Scientist: The target is a gammaproteobacterial fimbrial-type adhesion domain-containing protein: MSRTRASAAPQRGRAIALCMILLPWPWSALADGVVDLAGSVRPGTCEVHTEDQAKRVDLPRVQLHVIGAATGVVAATALDWEFRLVNCRGVRRVALVFAGPPHAAGQPQYANHGTATGVSLHLVEQGSEAVMPAAGHHASLAVASGAATYQGRSYFYRHNGSPLQHGSFKSAATVVVTYD

The starting antibody Fv, numbered sequentially along each chain, is: VH: QVQLTESGPGLVAPSQSLSITCTVSGFGFFASGAHWVRQPPGKGLEWLVVILSNGKKNYNSALKSRLSISKDNSKSQVFLKMNSLQTDDTAMYYCARGPSMKYWGQGTTLTVSS VL: DIELTQSPATLSVTPGDSVSLSCRASQSVDNELHWYQQKSHESPRLLIKYISTLNSGIPSRFSGSGSGTDFTLSINSVETEDFGMYFCQQDLSYPRTFGGGTKLEIK

Predicted starting complex, target first:
């Protein structure tokens, strides 16, 4: 939720009435953000579901006070996503490797390439909440009836060593699919 | 929990246009396509249109000339417009999310009557 | 468009019976066939995705089978809460399409 603030004109010149823009209560928010998930599948065994082939996850607008000051996962920002393989033939399991540019060396969070500061992207598996490190996360899926689905979850992650400032949020992950 | 809520005009005269809105609320937004499906009274389900997470759109072939779909991510809303309404467009209109359409709204009824 | 034909149109059973509902596609839908339940005055509910994978929270008495053009939804020991409409839906190509439905009703 985003608001525009304008200064109330003091009792100065009358012509300044045109400069008075009603300011709603000042809210600062992360602008609309996107996460691109790009997949690569070896030919001939499975297909990426048509809706997942060039997946772009539109993140909700989040006010900065929801992010807060404490380092860590911002639970209120949970977003579930799936990556689906379909029409699999002759394979019982698939291996997935998720990776992308890290926020910082040795940390599992994915970098924000947008203009917002103090936040990054944190990915986990649904259910287990196992961390999906940006350096590489390996998963194995059983194929059932020619399909396999990876269920992930994203959060914003607050890094209190940096100022929290509104702006755009853009992150990216890749997934490579291989077969057993 | 993700909730989907449809809102629309209820009763419309023939030849007018339908505008209905699907609003998503709750934690754990599902990053998937948004679908519209209708169900005439006492009949089956008819798929209308989808807008995918990347903005691509696909339409019911028979209704394509009368349908449009758009979204506003800042409001978590998806919009359906249908032009040139006729009495046989009377139906329950649902929004559903995901390619498997796991999450469904309660639906909003449209009656097209003179 | 891929047409889905469900049979029978109506199936009358007693609680405790085991039943099978059929869905036939006009052309192959590979593995992209889903099943929905709709009770009176409710929204559709996803039961089974990709032929045989139960959606979360769906009782194990439901199962799905088939391939290509012929698919079956089975309910082992029908319970009173299972009465309602059942629809198959294909996800292979656009436009997405639903079958005409099978009504499961108490005998």
């Amino acid at each position: 939720m985003s608001r525009t603030r304008a200064s109330a004109a003091p009792q100065r010149g009358r012509a300044i009435a045109l400069c008075m823009i009603l300011l709603p209560w000042p809210w600062s928010a992360l602008a609309d953000g996107v996460v691109d998930l790009a997949g690569s599948v070896r030919p001939g065994t499975c297909e990426v579901h048509t809706e997942d082939q060039a997946k772009r996850v539109d993140l909700p607008r989040v006010q900065l006070h929801v992010i807060g000051a404490a380092t860590g996962v911002v639970a209120a920002t949970a977003l579930d996503w799936e990556f689906r393989l379909v029409n699999c033939r002759g394979v019982r399991r698939v291996a997935l490797v998720f990776a992308g540019p890290p926020h910082a060396a040795g940390q599992p969070q994915y970098a924000n390439h947008g203009t917002a500061t103090g936040v990054s992207l944190h990915l986990v598996e649904q259910g287990s909440e196992a961390v999906m490190p940006a350096a590489g996360h390996h998963a194995s899926l059983a194929v059932a009836s020619g399909a396999a689905t990876y269920q992930g979850r994203s959060y914003f992650y607050r890094h209190n060593g940096s100022p929290l400032q509104h702006g755009s949020f853009k992150s990216a992950a890749t997934v490579v699919v291989t077969y057993d | 929990q993700v909730q989907l809520t449809e809102s629309g005009p209820g009763l419309v005269a023939p030849s007018q246009s339908l505008s209905i809105t699907c609003t998503v609320s709750g934690f754990g937004f599902f990053a998937s396509g948004a679908h519209w499906v209708r169900q005439p009274p006492g009949k089956g389900l008819e798929w209308l249109v989808v807008i995918l997470s990347n903005g691509k759109k696909n339409y019911n072939s028979a209704l394509k000339s009368r349908l449009s779909i758009s979204k506003d991510n800042s409001k978590s809303q998806v919009f359906l417009k249908m032009n040139s309404l006729q009495t046989d467009d009377t139906a329950m209109y649902y929004c559903a999310r995901g390619p498997s359409m796991k999450y469904w709204g309660q639906g909003t009824t449209l009656t097209v009557s003179s | 468009d891929i047409e889905l034909t469900q049979s029978p149109a109506t199936l009358s059973v007693t609680p405790g019976d085991s039943v099978s509902l059929s869905c036939r596609a006009s052309q192959s839908v590979d593995n992209e066939l889903h099943w929905y339940q709709q009770k009176s005055h409710e929204s559709p509910r996803l039961l089974i995705k990709y032929i045989s994978t139960l959606n979360s929270g769906i009782p194990s008495r439901f199962s799905g089978s088939g391939s290509g053009t012929d698919f079956t939804l089975s309910i082992n020991s029908v319970e009173t809460e299972d009465f309602g409409m059942y629809f198959c839906q294909q996800d292979l190509s656009y436009p997405r399409t639903f079958g005409g439905g099978t009504k499961l009703e108490i005998k």

Colleague: All structures and binding changes here are computed predictions, not measurements.

Scientist: How does VH F30I/P99A look for binding? VH F30 has no steady contact, and VH P99 rests against target R84.

Colleague: Unremarkable, with predicted binding about unchanged, so the starting design remains the running best. Isoleucine grazes target D80 and alanine still meets R84, so little seems gained or lost.

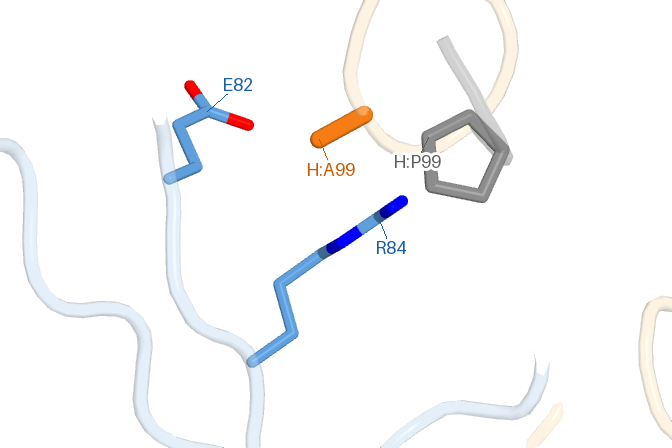
VH P99A near target E82 and R84, old binder overlaid on the new pose, with the old side chain gray, the new orange and target residues blue. Only one of the repeated predictions is pictured each time, with dashes for its possible hydrogen bonds; only those that persist from model to model count as bonds in the text.

Scientist: VL E32 touches target V86 and hydrogen-bonds to N87. Will VL E32Q let the binder engage more strongly?

Colleague: Yes, the predictions say, making it the running best. Glutamine keeps V86 and now hydrogen-bonds to target H49. A neutral amide, able to donate hydrogen bonds, may suit this spot better, though the pose also shifts and VL D30 loses its salt bridge to target R89.

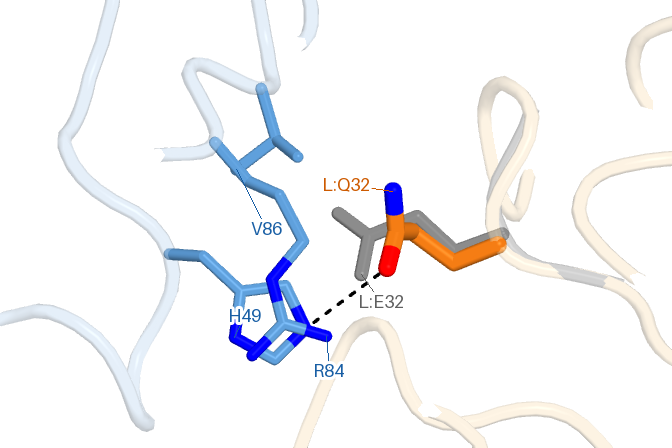
VL E32Q with target H49, R84 and V86, old binder overlaid on the new pose.

Scientist: VH A31 sits against target V57. Does the VH A31G variant hold on more tightly?

Colleague: Seemingly not; its modelled grip stays similar, and alanine stays. Glycine only brushes target R56, V57 and D58, suggesting the methyl group contributes little.

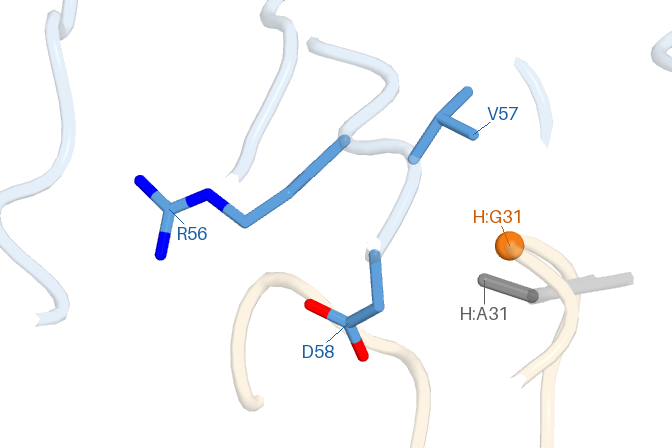
VH A31G beside target R56, V57 and D58.

Scientist: Is binding gained or reduced with VH L52K/VL Y50W? The leucine touches target E51; the tyrosine contacts R84 and hydrogen-bonds to E82.

Colleague: Reduced in the predictions, so neither is kept. Lysine merely skims target T50, with no salt bridge to E51. Tryptophan lies against target E82, T149 and Q151 but loses the hydrogen bond. Either substitution could be responsible.

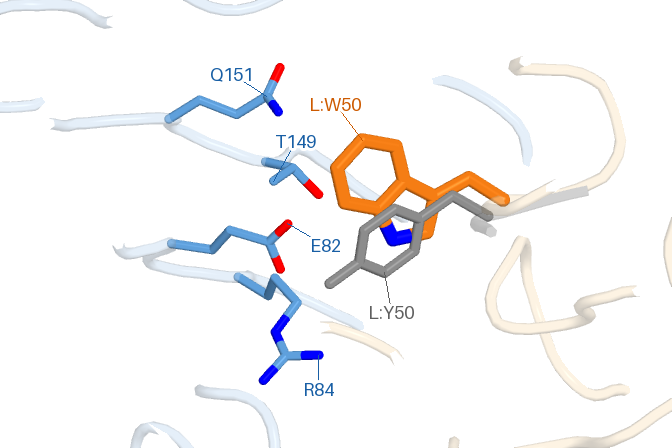
VL Y50W among target E82, R84, T149 and Q151.

Scientist: VH P99 now lies against target E82. Is binding preserved, improved or reduced following VH P99Y?

Colleague: Improved, by prediction, and this becomes the running best. Tyrosine hydrogen-bonds to target K55 and settles against W81, E82 and R84. Its broad ring and polar tip probably cover surface that proline and alanine cannot reach.

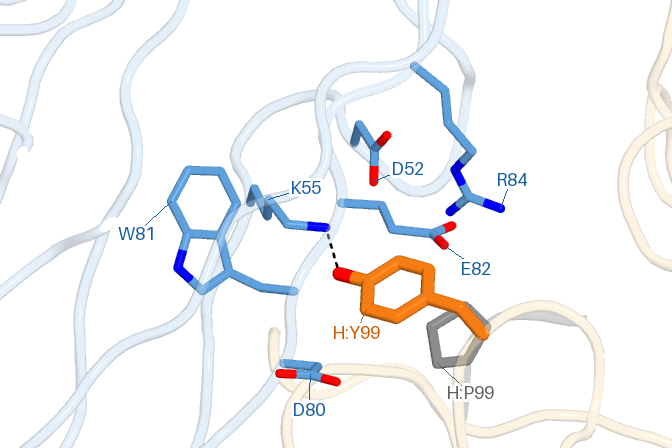
VH P99Y with target K55, W81, E82 and R84.

Scientist: How does VH G28L/L52V/S53W with VL D30R look? In VH, G28 grazes target P60, L52 touches E51, and S53 hydrogen-bonds to the R56 backbone. VL D30 bonds to target N87's backbone and touches G146.

Colleague: Very poor; predicted binding deteriorates sharply, and the design is dropped. Its placement is too uncertain to read contacts from. Added bulk or the charge reversal might be responsible, but these can't be separated.

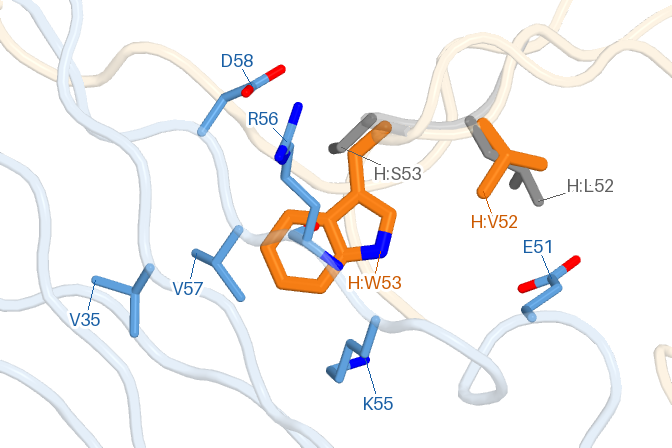
VH S53W and L52V near target E51, K55, R56 and D58, overlaid on the earlier design's pose.

Scientist: Will VH S53F alone, replacing that serine bonded to target R56, strengthen engagement?

Colleague: No, it is expected to bind less strongly, so serine stays. Phenylalanine touches target R56 and D58 but cannot make the hydrogen bond. VH N54 also loses its bond to target A54, and VH K71 its salt bridge to D58. A large ring probably disturbs this polar network, which would fit the tryptophan design too.

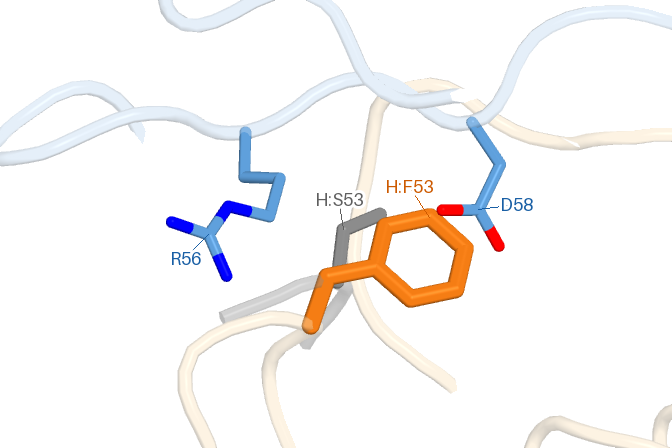
VH S53F against target R56 and D58.

Scientist: VH A31 now contacts target V57, L79 and W81. Does VH A31G tighten the hold in this setting?

Colleague: Seemingly not; the computed grip is again similar, and the running best stands. Glycine just grazes target R56, so even those hydrophobic contacts appear dispensable.

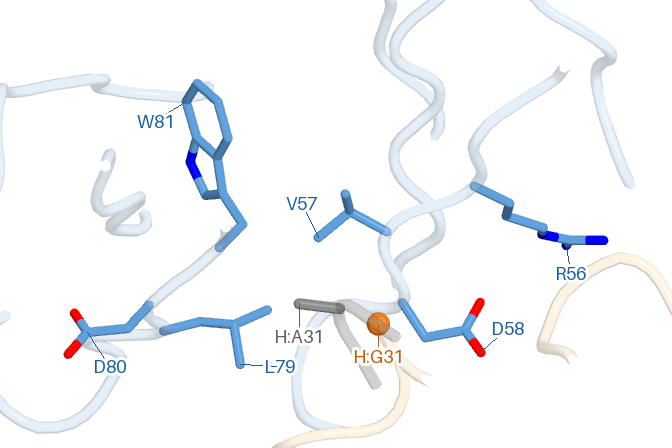
VH A31G with target R56, V57, L79 and W81.

Scientist: VH F29 only brushes target L79. Is binding gained or reduced with VH F29Y?

Colleague: Neither; predicted binding is about unchanged, so it isn't adopted. Tyrosine leans on target P60, but its hydroxyl finds no partner, which may explain the lack of gain.

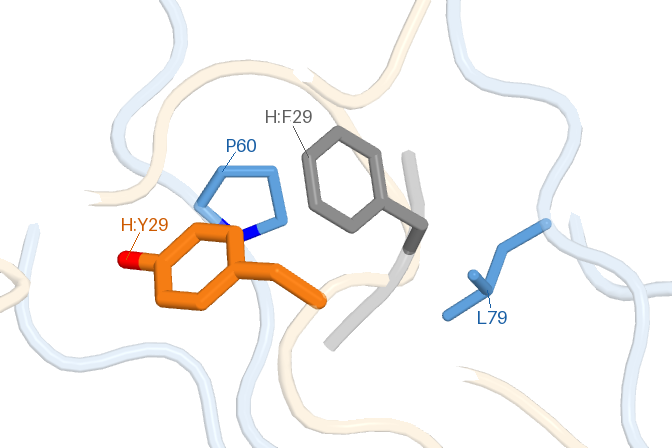
VH F29Y near target P60 and L79.

Scientist: Is binding preserved, improved or reduced following VH Y99A with VL D30G/S93G/Y94T? VH Y99 spans target K55, W81, E82 and R84, and VL D30 bonds to N87. VL S93 has no steady partner, while VL Y94 hydrogen-bonds to target E51.

Colleague: Greatly reduced in the predictions, so all are discarded. Alanine only skims target E82 and R84, VL G30 grazes S145, and VL G93 and T94 make no lasting contact. Losing the tyrosines' packing and hydrogen bonds plausibly matters, but no substitution is isolated.

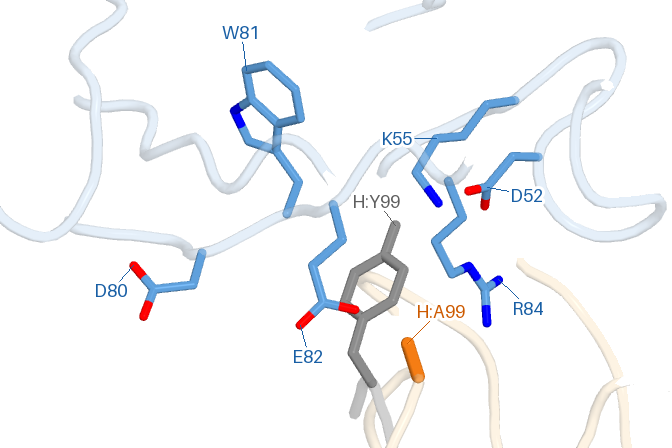
VH Y99A with target K55, W81, E82 and R84.

Scientist: VL D91 hydrogen-bonds through its backbone to target H49. How does VL D91S look?

Colleague: Unremarkable; modelled binding holds level, and aspartate stays. Serine keeps the same bond, presumably because it needs only the main chain.

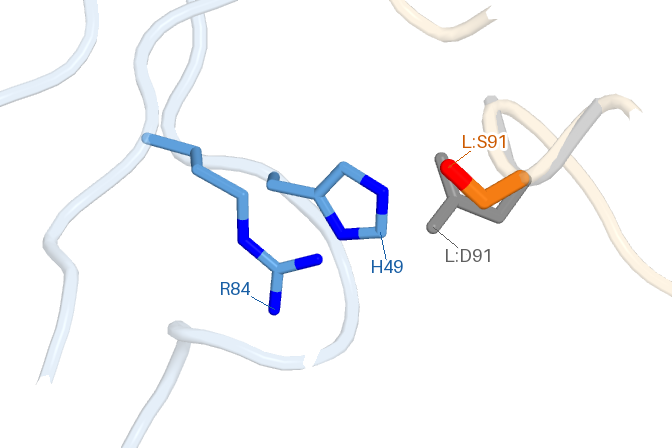
VL D91S near target H49 and R84.

Scientist: Will VH Y99A/VL D30R engage more strongly? Again, the tyrosine bonds to target K55 and the aspartate to N87's backbone.

Colleague: No, far less strongly by prediction, so the running best stands. The pose shifts, and alanine retains only target R84. Arginine gains a salt bridge to target E47 but sits near the like-charged R89. Losing the tyrosine probably hurts, given its earlier benefit, though arginine may share the blame.

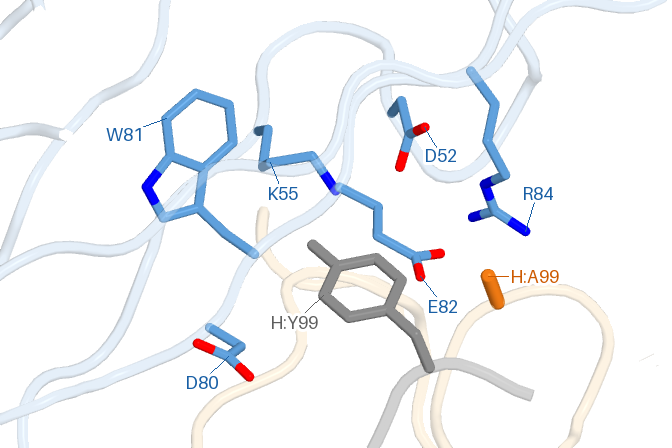
VH Y99A beside target K55, W81, E82 and R84.

Scientist: Does VH F29Y/F30I/A31G/K102Q hold on more tightly? The phenylalanines lightly touch the target around L79, the alanine contacts V57, L79 and W81, and the lysine has no steady partner.

Colleague: Seemingly yes; the predictions make it the running best. Tyrosine rests against target L79 and D80, isoleucine and glycine graze D58 and its neighbours, and glutamine makes no steady contact. VH S53 gains a hydrogen bond to target D58. VH F29Y and A31G were each neutral alone, so the loop may fit better as a whole, or VH K102Q may act indirectly.

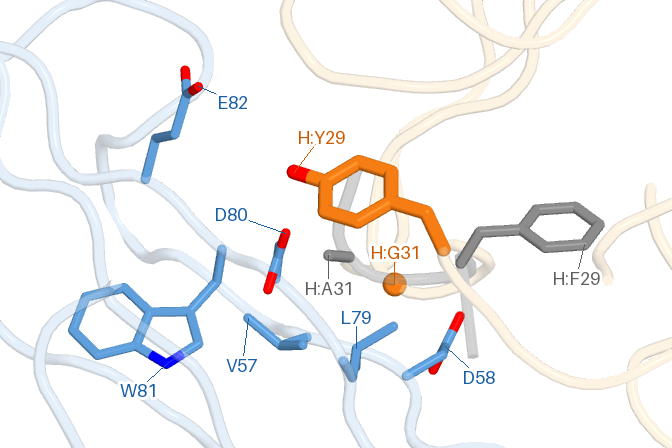
VH F29Y and A31G with target V57, D58, L79 and D80.

Scientist: Is binding gained or reduced with VH F27T/M101L? The phenylalanine touches target V62, A76 and T77; the methionine has no steady contact.

Colleague: Gained, the predictions say, so both are kept. Neither new residue steadily touches the target, and the contacts don't explain the improvement.

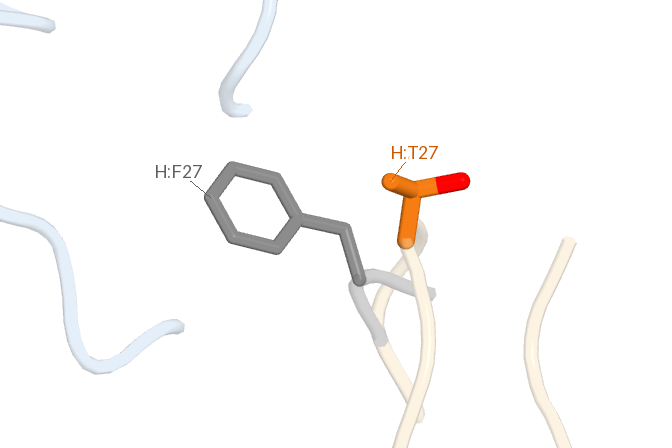
VH F27T, old binder overlaid on the new pose, with no target residue close enough to draw.

Scientist: Which design is best overall?

Colleague: That last one, predicted to bind far better than the start, with a confidently modelled interface. It carries VH F27T/F29Y/F30I/A31G/P99Y/M101L/K102Q and VL E32Q: VH: QVQLTESGPGLVAPSQSLSITCTVSGTGYIGSGAHWVRQPPGKGLEWLVVILSNGKKNYNSALKSRLSISKDNSKSQVFLKMNSLQTDDTAMYYCARGYSLQYWGQGTTLTVSS VL: DIELTQSPATLSVTPGDSVSLSCRASQSVDNQLHWYQQKSHESPRLLIKYISTLNSGIPSRFSGSGSGTDFTLSINSVETEDFGMYFCQQDLSYPRTFGGGTKLEIK

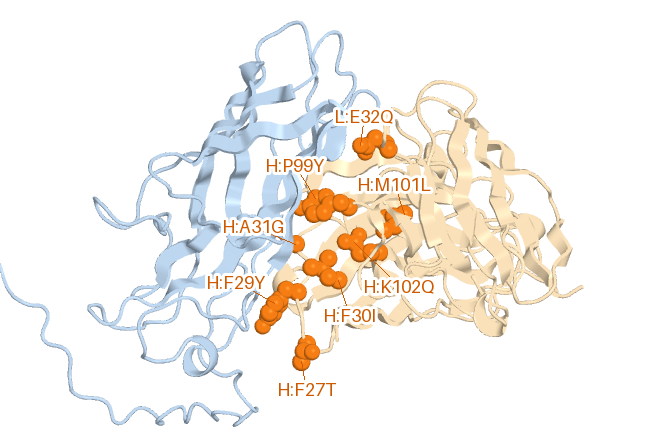
The whole final complex, target pale blue and binder pale orange, with side chains that differ from the start as orange spheres.

Scientist: So what does this target want?

Colleague: The predictions most clearly favor tyrosine at VH 99, reaching target K55, W81, E82 and R84; neutral glutamine at VL 32, facing H49 and V86; and small, polar serine at VH 53, beside R56 and D58.

With less certainty, they favor keeping VL Y50 bonded to target E82, VH L52 and VL Y94 against E51, and VL D30 at N87, since these changed only in combinations. VH 29 accepts either phenylalanine or tyrosine, and VH 31 and VL 91, which bond through their backbones, tolerate smaller residues.

The predictions argue against bulky aromatics at VH 53, shrinking VH Y99, and, tentatively, putting positive charge at VL 30 near target R89.